Client: How does a binder cover exposed tryptophans while accommodating the acidic and basic side chains around them? That is the problem at this site on the Integron-associated effector binding protein domain-containing protein from Flavobacteriaceae.

The target is: MEQKPTFLDTITGDFLLIKEVVITQDTTYSGLREQFPTHKIWEVGTGYYWIYFDQCFFEGRLFSVALCFKGEHLFSIEFSMDERQTSWEDWSETYELQTEKYYKQWLTSQIGEVPSFDWGKVGVHYDRKGGSTFMWVTYKR

The starting minibinder is: SKLSLTAFKLKLRPLYQRIPSGEFDEDLYEKIKNNSVEDVYDFLKKTYSSAQEIYAVLFGVLDKMEKDDSYYNEEAAKKIFKLLFQVYEANQ

Predicted structure:
């Protein structure tokens, strides 16, 4: 019997989309910077730091992943499927709302209904102001 | 490229964290609606002295359209996303 691979351990909150590293609630900004010194970052200037992992391959799909740190502590993960992204020429709000529905269905297929967990939460968000739709993981502190 | 625009969408979130939205400028909103992206970009570059100022005024228009449905205009929003991308690329 083949087991479906999972992108997220629902017991621990471990995030598994990035092939080279398991991201956990205890992952630190400085630790990732040391392991991946050439990866693109964004220093917000208010104690927030972002690290980007592009072209993460999982179950036949490419994902773009952004990790947000508050200081050293992992605060949130935002990720999306490259296949769902459009150029701005092809962009529409209707398409983004369709993508939100598609991501909700995909999350359900991967981890079941998406409730709160002991370690945090998982969901989907259409950011109307930014014209983008993404899946997210947050961790309790 | 298309991938470049896609990657920019993920970077808008930290940009919002860094730069507070400016107050809504109705004249700018009307200019965006009625003019090409190129003409508005030229206007913004001549009018403001920094990318930060340009981000703030564009975010202010996006904020208004998000909060007040009577101002929401999908074509204006698309133009603003293109403008943000151009400002971002020019200031890399």
């Amino acid at each position: 019997m083949e087991q479906k691979p999972t992108f997220l351990d629902t017991i621990t909150g471990d995030f598994l989309l990035i092939k080279e590293v398991v991201i956990t609630q205890d992952t630190t900004y400085s630790g990732l910077r040391e392991q991946f010194p050439t990866h693109k970052i964004w220093e917000v200037g208010t104690g927030y730091y972002w690290i980007y992992f592009d072209q993460c391959f999982f179950e036949g799909r490419l994902f773009s992943v952004a990790l947000c740190f508050k200081g050293e502590h992992l605060f949130s993960i935002e990720f999306s499927m490259d296949e769902r992204q459009t150029s701005w020429e092809d962009w529409s709000e209707t398409y983004e709302l369709q993508t939100e529905k598609y991501y909700k269905q995909w999350l359900t297929s991967q981890i079941g209904e998406v409730p709160s967990f002991d370690w945090g939460k998982v969901g989907v968000h259409y950011d109307r102001k930014g014209g983008s739709t993404f899946m997210w993981v947050t961790y309790k502190r | 490229s298309k991938l470049s625009l896609t990657a920019f969408k993920l970077k808008l979130r930290p940009l919002y964290q860094r730069i507070p939205s400016g107050e809504f400028d109705e004249d700018l909103y009307e200019k965006i609606k009625n003019n090409s992206v190129e003409d508005v970009y030229d206007f913004l570059k001549k009018t403001y002295s920094s990318a930060q100022e340009i981000y703030a005024v564009l975010f202010g228009v996006l904020d208004k359209m998000e909060k007040d449905d009577s101002y929401y205009n999908e074509e204006a929003a698309k133009k603003i996303f293109k403008l943000l991308f151009q400002v971002y690329e020019a200031n890399q």

Consultant: Binder helix 1 lies across the target's strands, while helix 5 meets target W88 and W91. Helix 4 and the following loop face target R128 and K129. All structures and binding effects here are computed and would need confirming by experiment.

Client: Is it true that F81K in the binder would leave binding unaffected?

Consultant: No, predicted binding drops. F81, on helix 5, rests against target W88, W91 and the K129 to G131 loop. Lysine loses W91 and K129, and probably pays a price for bringing a charge into this aromatic patch.

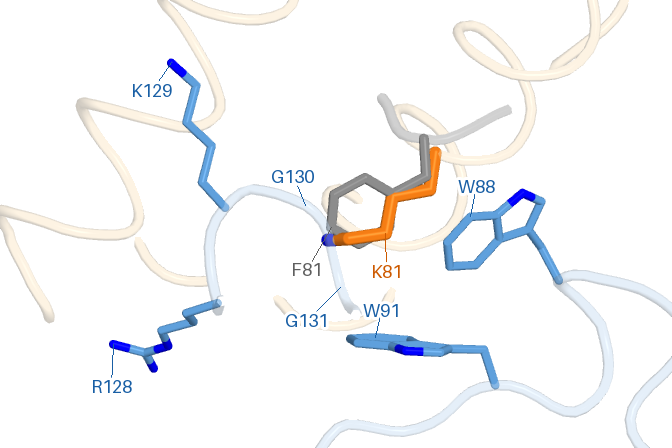
F81K near target W88, W91 and G130, with the old side chain gray, the new one orange and target residues blue. Throughout, dashed lines are the polar contacts of just the one model drawn; the description keeps to bonds found in a majority of the models.

Client: How does Y16Q affect affinity?

Consultant: It has no discernible predicted effect. On helix 1, glutamine still touches target K129 but gives up tyrosine's hydrogen bond to that residue's backbone and its contact with target G130. Those interactions seem dispensable.

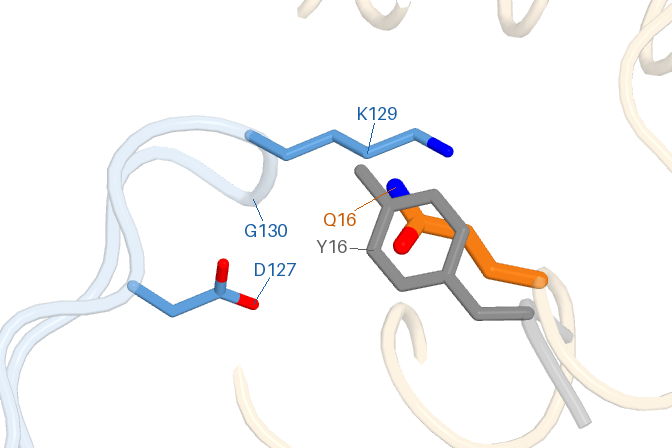
Y16Q beside target D127, K129 and G130.

Client: Does F81L outperform the starting design?

Consultant: No, it is predicted to underperform. Leucine keeps target W88 and W91 but no longer reaches the K129 to G131 loop. Hydrophobicity alone appears insufficient, as the broader phenyl ring spans both surfaces.

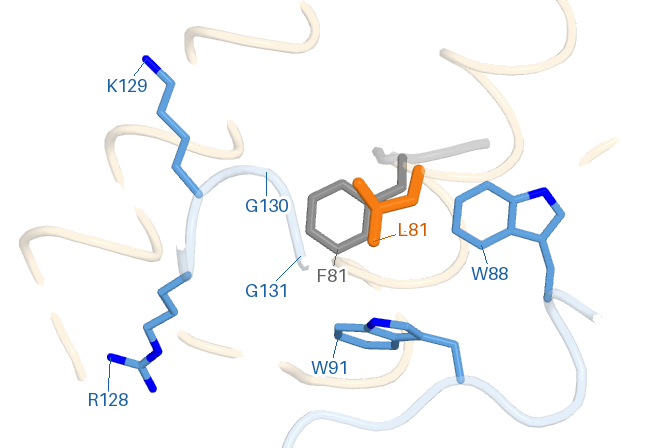
F81L among target W88, W91 and residues R128 to G131.

Client: Would L5D leave binding unaffected?

Consultant: Yes, essentially, in the model. Like leucine, aspartate at this helix 1 position lies against target S87 and W88, and it adds a hydrogen bond to the W88 backbone. The cost of stripping water from a carboxylate may cancel that gain.

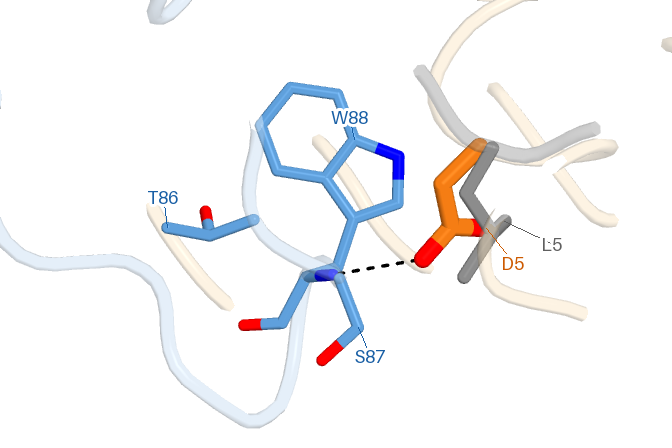
L5D beside target T86, S87 and W88.

Client: What does R18L do to affinity?

Consultant: Computed affinity stays about level. Arginine on helix 1 leans on target W42, whereas leucine only grazes target E43 and V44. The arginine contact apparently contributes little overall.

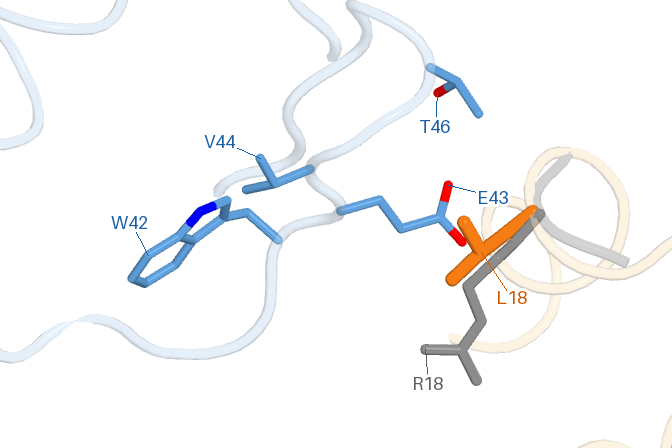
R18L near target W42, E43, V44 and T46.

Client: Does Y72R bind better than the start?

Consultant: No, it is expected to bind worse. This loop tyrosine touches target R128 and E93 and hydrogen-bonds to the latter. Arginine loses E93 and brings its positive charge close to R128, so repulsion is a likely contributor.

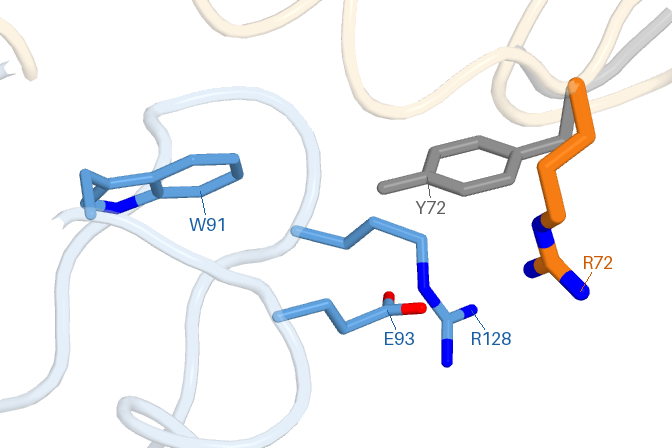
Y72R with target W91, E93 and R128.

Client: Is binding unaffected by L62V/Y88A?

Consultant: No, modelled binding falls. Valine on helix 4 gains contact with target K129, which leucine only brushes, but alanine on helix 5 gives up tyrosine's packing against target W42. Binder D63 also stops packing against K129. The missing ring may matter, though neither substitution is examined alone.

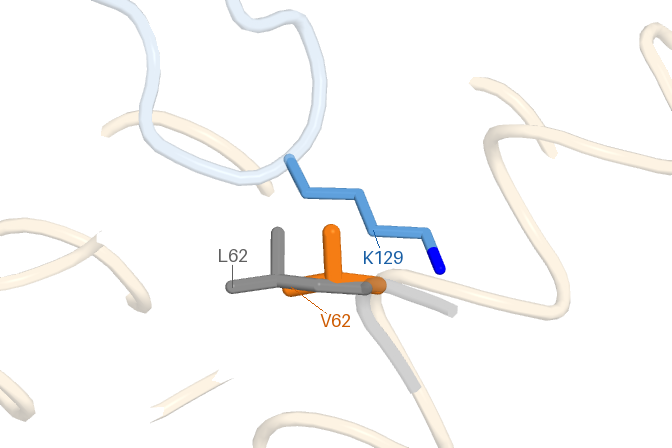
L62V beside target K129.

Client: How would you assess the effect of K82S?

Consultant: Predicted affinity increases, making this the best design so far, and K82S carries forward. Serine on helix 5 keeps contact with target W88 but loses lysine's salt bridge to target E89. The contacts do not explain the gain, although exposed salt bridges are often worth little.

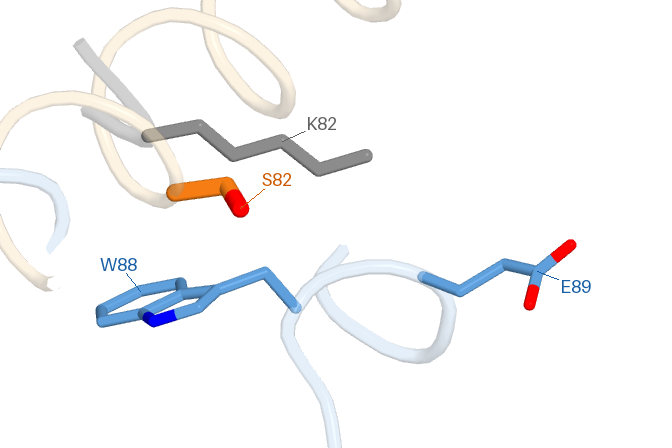
K82S beside target W88 and E89.

Client: Does adding E74K outperform that design?

Consultant: No, it underperforms in the prediction. Glutamate on helix 5 touches target W91 and S92 and hydrogen-bonds to the E93 backbone. Lysine trades these for packing and a salt bridge with E93. The original fit seems more valuable than pairing opposite charges.

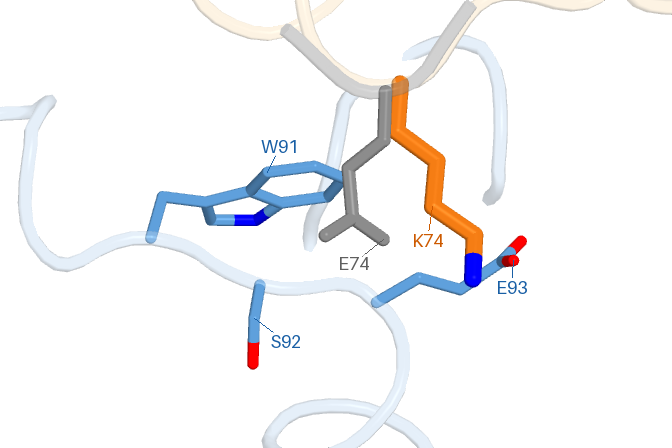
E74K against target W91, S92 and E93.

Client: Would A7H/L62W leave binding as it is?

Consultant: No, binding is predicted to weaken. Both original residues scarcely reach the target. Histidine on helix 1 now meets target Y52 and D54, while tryptophan lies against target R128 and K129, hydrogen-bonding to the K129 backbone. However, salt bridges from binder K11 to target D54 and binder D69 to target R128 disappear. The added bulk may displace more useful interactions.

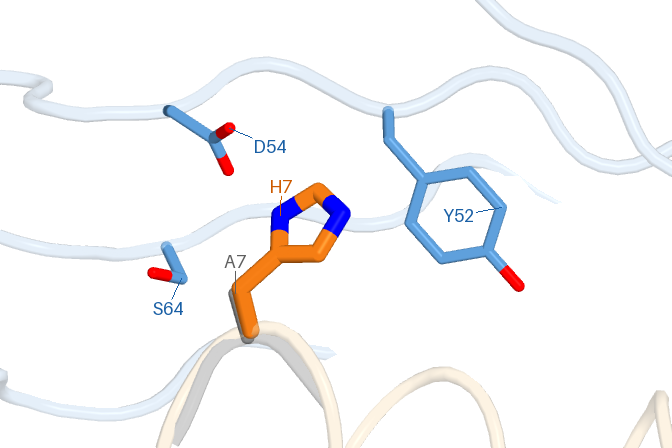
A7H near target Y52, D54 and S64.

Client: What is the effect of Y72V/E74Q?

Consultant: Computed affinity decreases. Valine hardly reaches target R128, where tyrosine rests, and binder D69 loses its salt bridge there. Glutamine retains target W91 and the E93 backbone hydrogen bond but loses S92. Either substitution could be responsible.

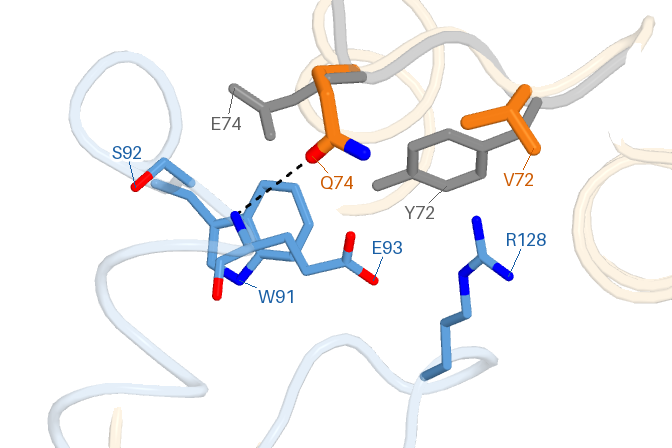
Y72V/E74Q with target W91, S92, E93 and R128.

Client: Does K11R beat the best design so far?

Consultant: Yes, it is predicted to bind better, and it is kept alongside K82S. On helix 1, arginine preserves lysine's contact with target Y52 and salt bridge to D54. Its flat guanidinium group may suit a neighbouring ring and carboxylate better. Nearby packing shifts, and the backbone of binder P14 gains a hydrogen bond to target W42.

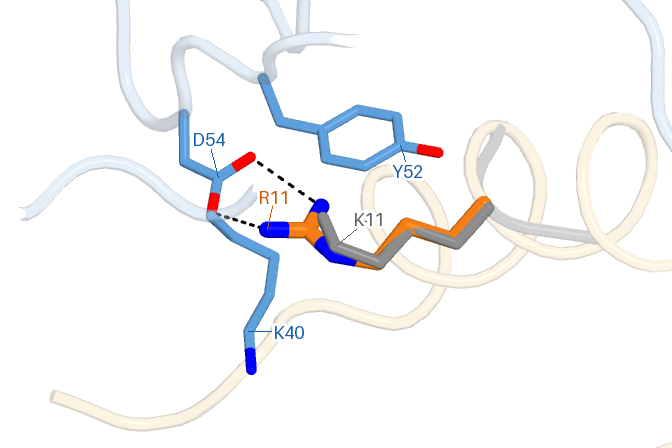
K11R near target K40, Y52 and D54.

Client: Is it true that adding K78W/F81Q would leave binding unaffected?

Consultant: Yes, predicted binding is essentially unchanged, so the pair is not kept. Tryptophan on helix 5 loses lysine's hydrogen bond to the target E89 backbone but adds W88 to its contacts with E89 and W91. Glutamine keeps both target tryptophans and loses G130 and G131. Since the single replacements of F81 fare worse, the new ring may be compensating, but this step cannot establish that.

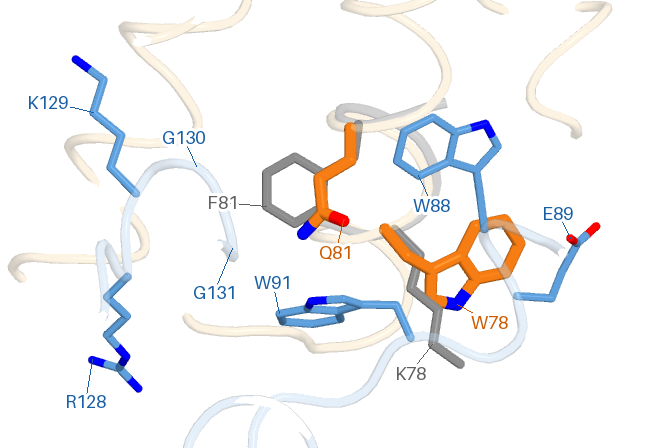
K78W/F81Q among target W88, E89, W91, G130 and G131.

Client: How does Y16M/R18G affect affinity?

Consultant: Modelled affinity increases, and both substitutions join the best design so far. Methionine touches target K129 as tyrosine does, while glycine largely gives up arginine's contact with target W42. Elsewhere, binder E75 no longer sits close to target E89, possibly easing repulsion, and binder Q92 loses a hydrogen bond to target K40. The contacts offer no clear explanation, and the credit belongs to the pair.

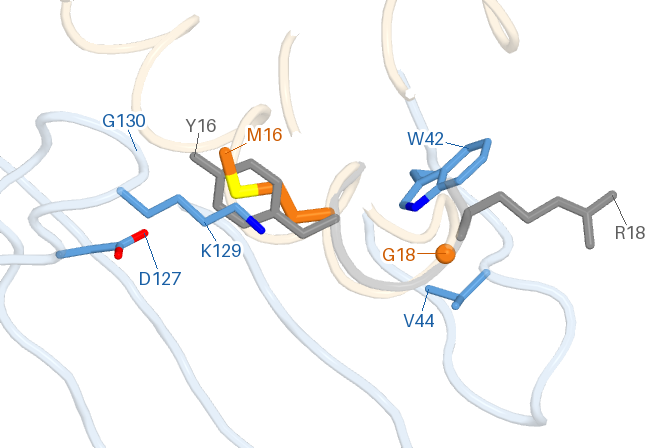
Y16M/R18G near target W42, V44, K129 and G130.

Client: Does Y72F improve on that design?

Consultant: No, they are predicted to perform alike, so tyrosine stays. Phenylalanine also rests against target R128, and binder E66 gains contact there. The hydroxyl appears unnecessary in this design.

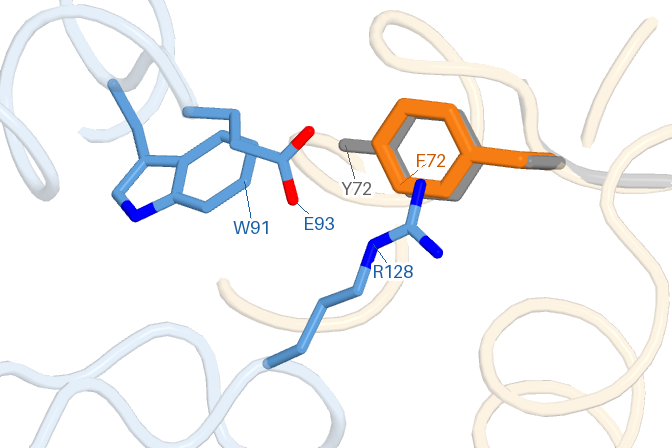
Y72F beside target W91, E93 and R128.

Client: Would Q52E/Y72F leave binding unchanged?

Consultant: Yes, expected binding is about the same, and neither is retained. Binder position 52, on helix 4, makes no lasting target contact as either residue, and phenylalanine again preserves the ring against target R128.

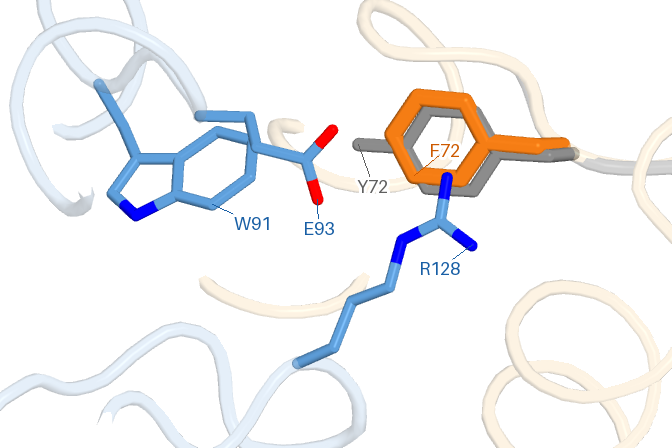
Y72F with target W91, E93 and R128 around it.

Client: Which design ranks best overall?

Consultant: The one carrying K11R/Y16M/R18G/K82S. Its predicted binding is far better than that of the start, and its interface is modelled with confidence.

Its sequence is: SKLSLTAFKLRLRPLMQGIPSGEFDEDLYEKIKNNSVEDVYDFLKKTYSSAQEIYAVLFGVLDKMEKDDSYYNEEAAKKIFSLLFQVYEANQ

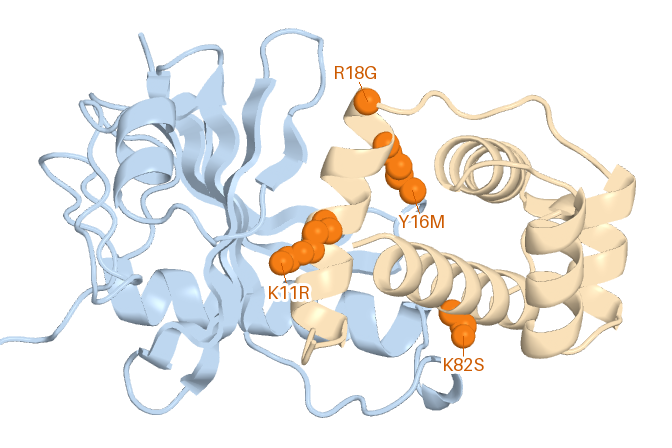
The whole final complex, with the target pale blue, the binder pale orange and side chains that differ from the start as orange spheres.

Client: What does this target want from a binder?

Consultant: The predictions favor aromatic cover for target W88 and W91. Binder F81 provides it while also reaching the target's glycine loop, and fares better than lysine or leucine. They also favor a ring at binder position 72, tyrosine or phenylalanine, against target R128, and glutamate over lysine at position 74, beside the target E93 backbone. Serine is preferred to lysine at position 82.

On helix 1, they favor arginine at position 11 against target Y52 and D54, and methionine at 16 together with glycine at 18. Position 5 accepts leucine or aspartate. Binder K9 and R13 pair with target glutamates, L10 rests on the strands, and D63 and D69 pair with target K129 and R128, though none of these is varied here.

The predictions argue against a positive charge at binder position 72, against enlarging positions 7 and 62 together, and against the trimming in L62V/Y88A or Y72V/E74Q. Above all, they caution against gaining a salt bridge or extra packing at the expense of interactions that already fit.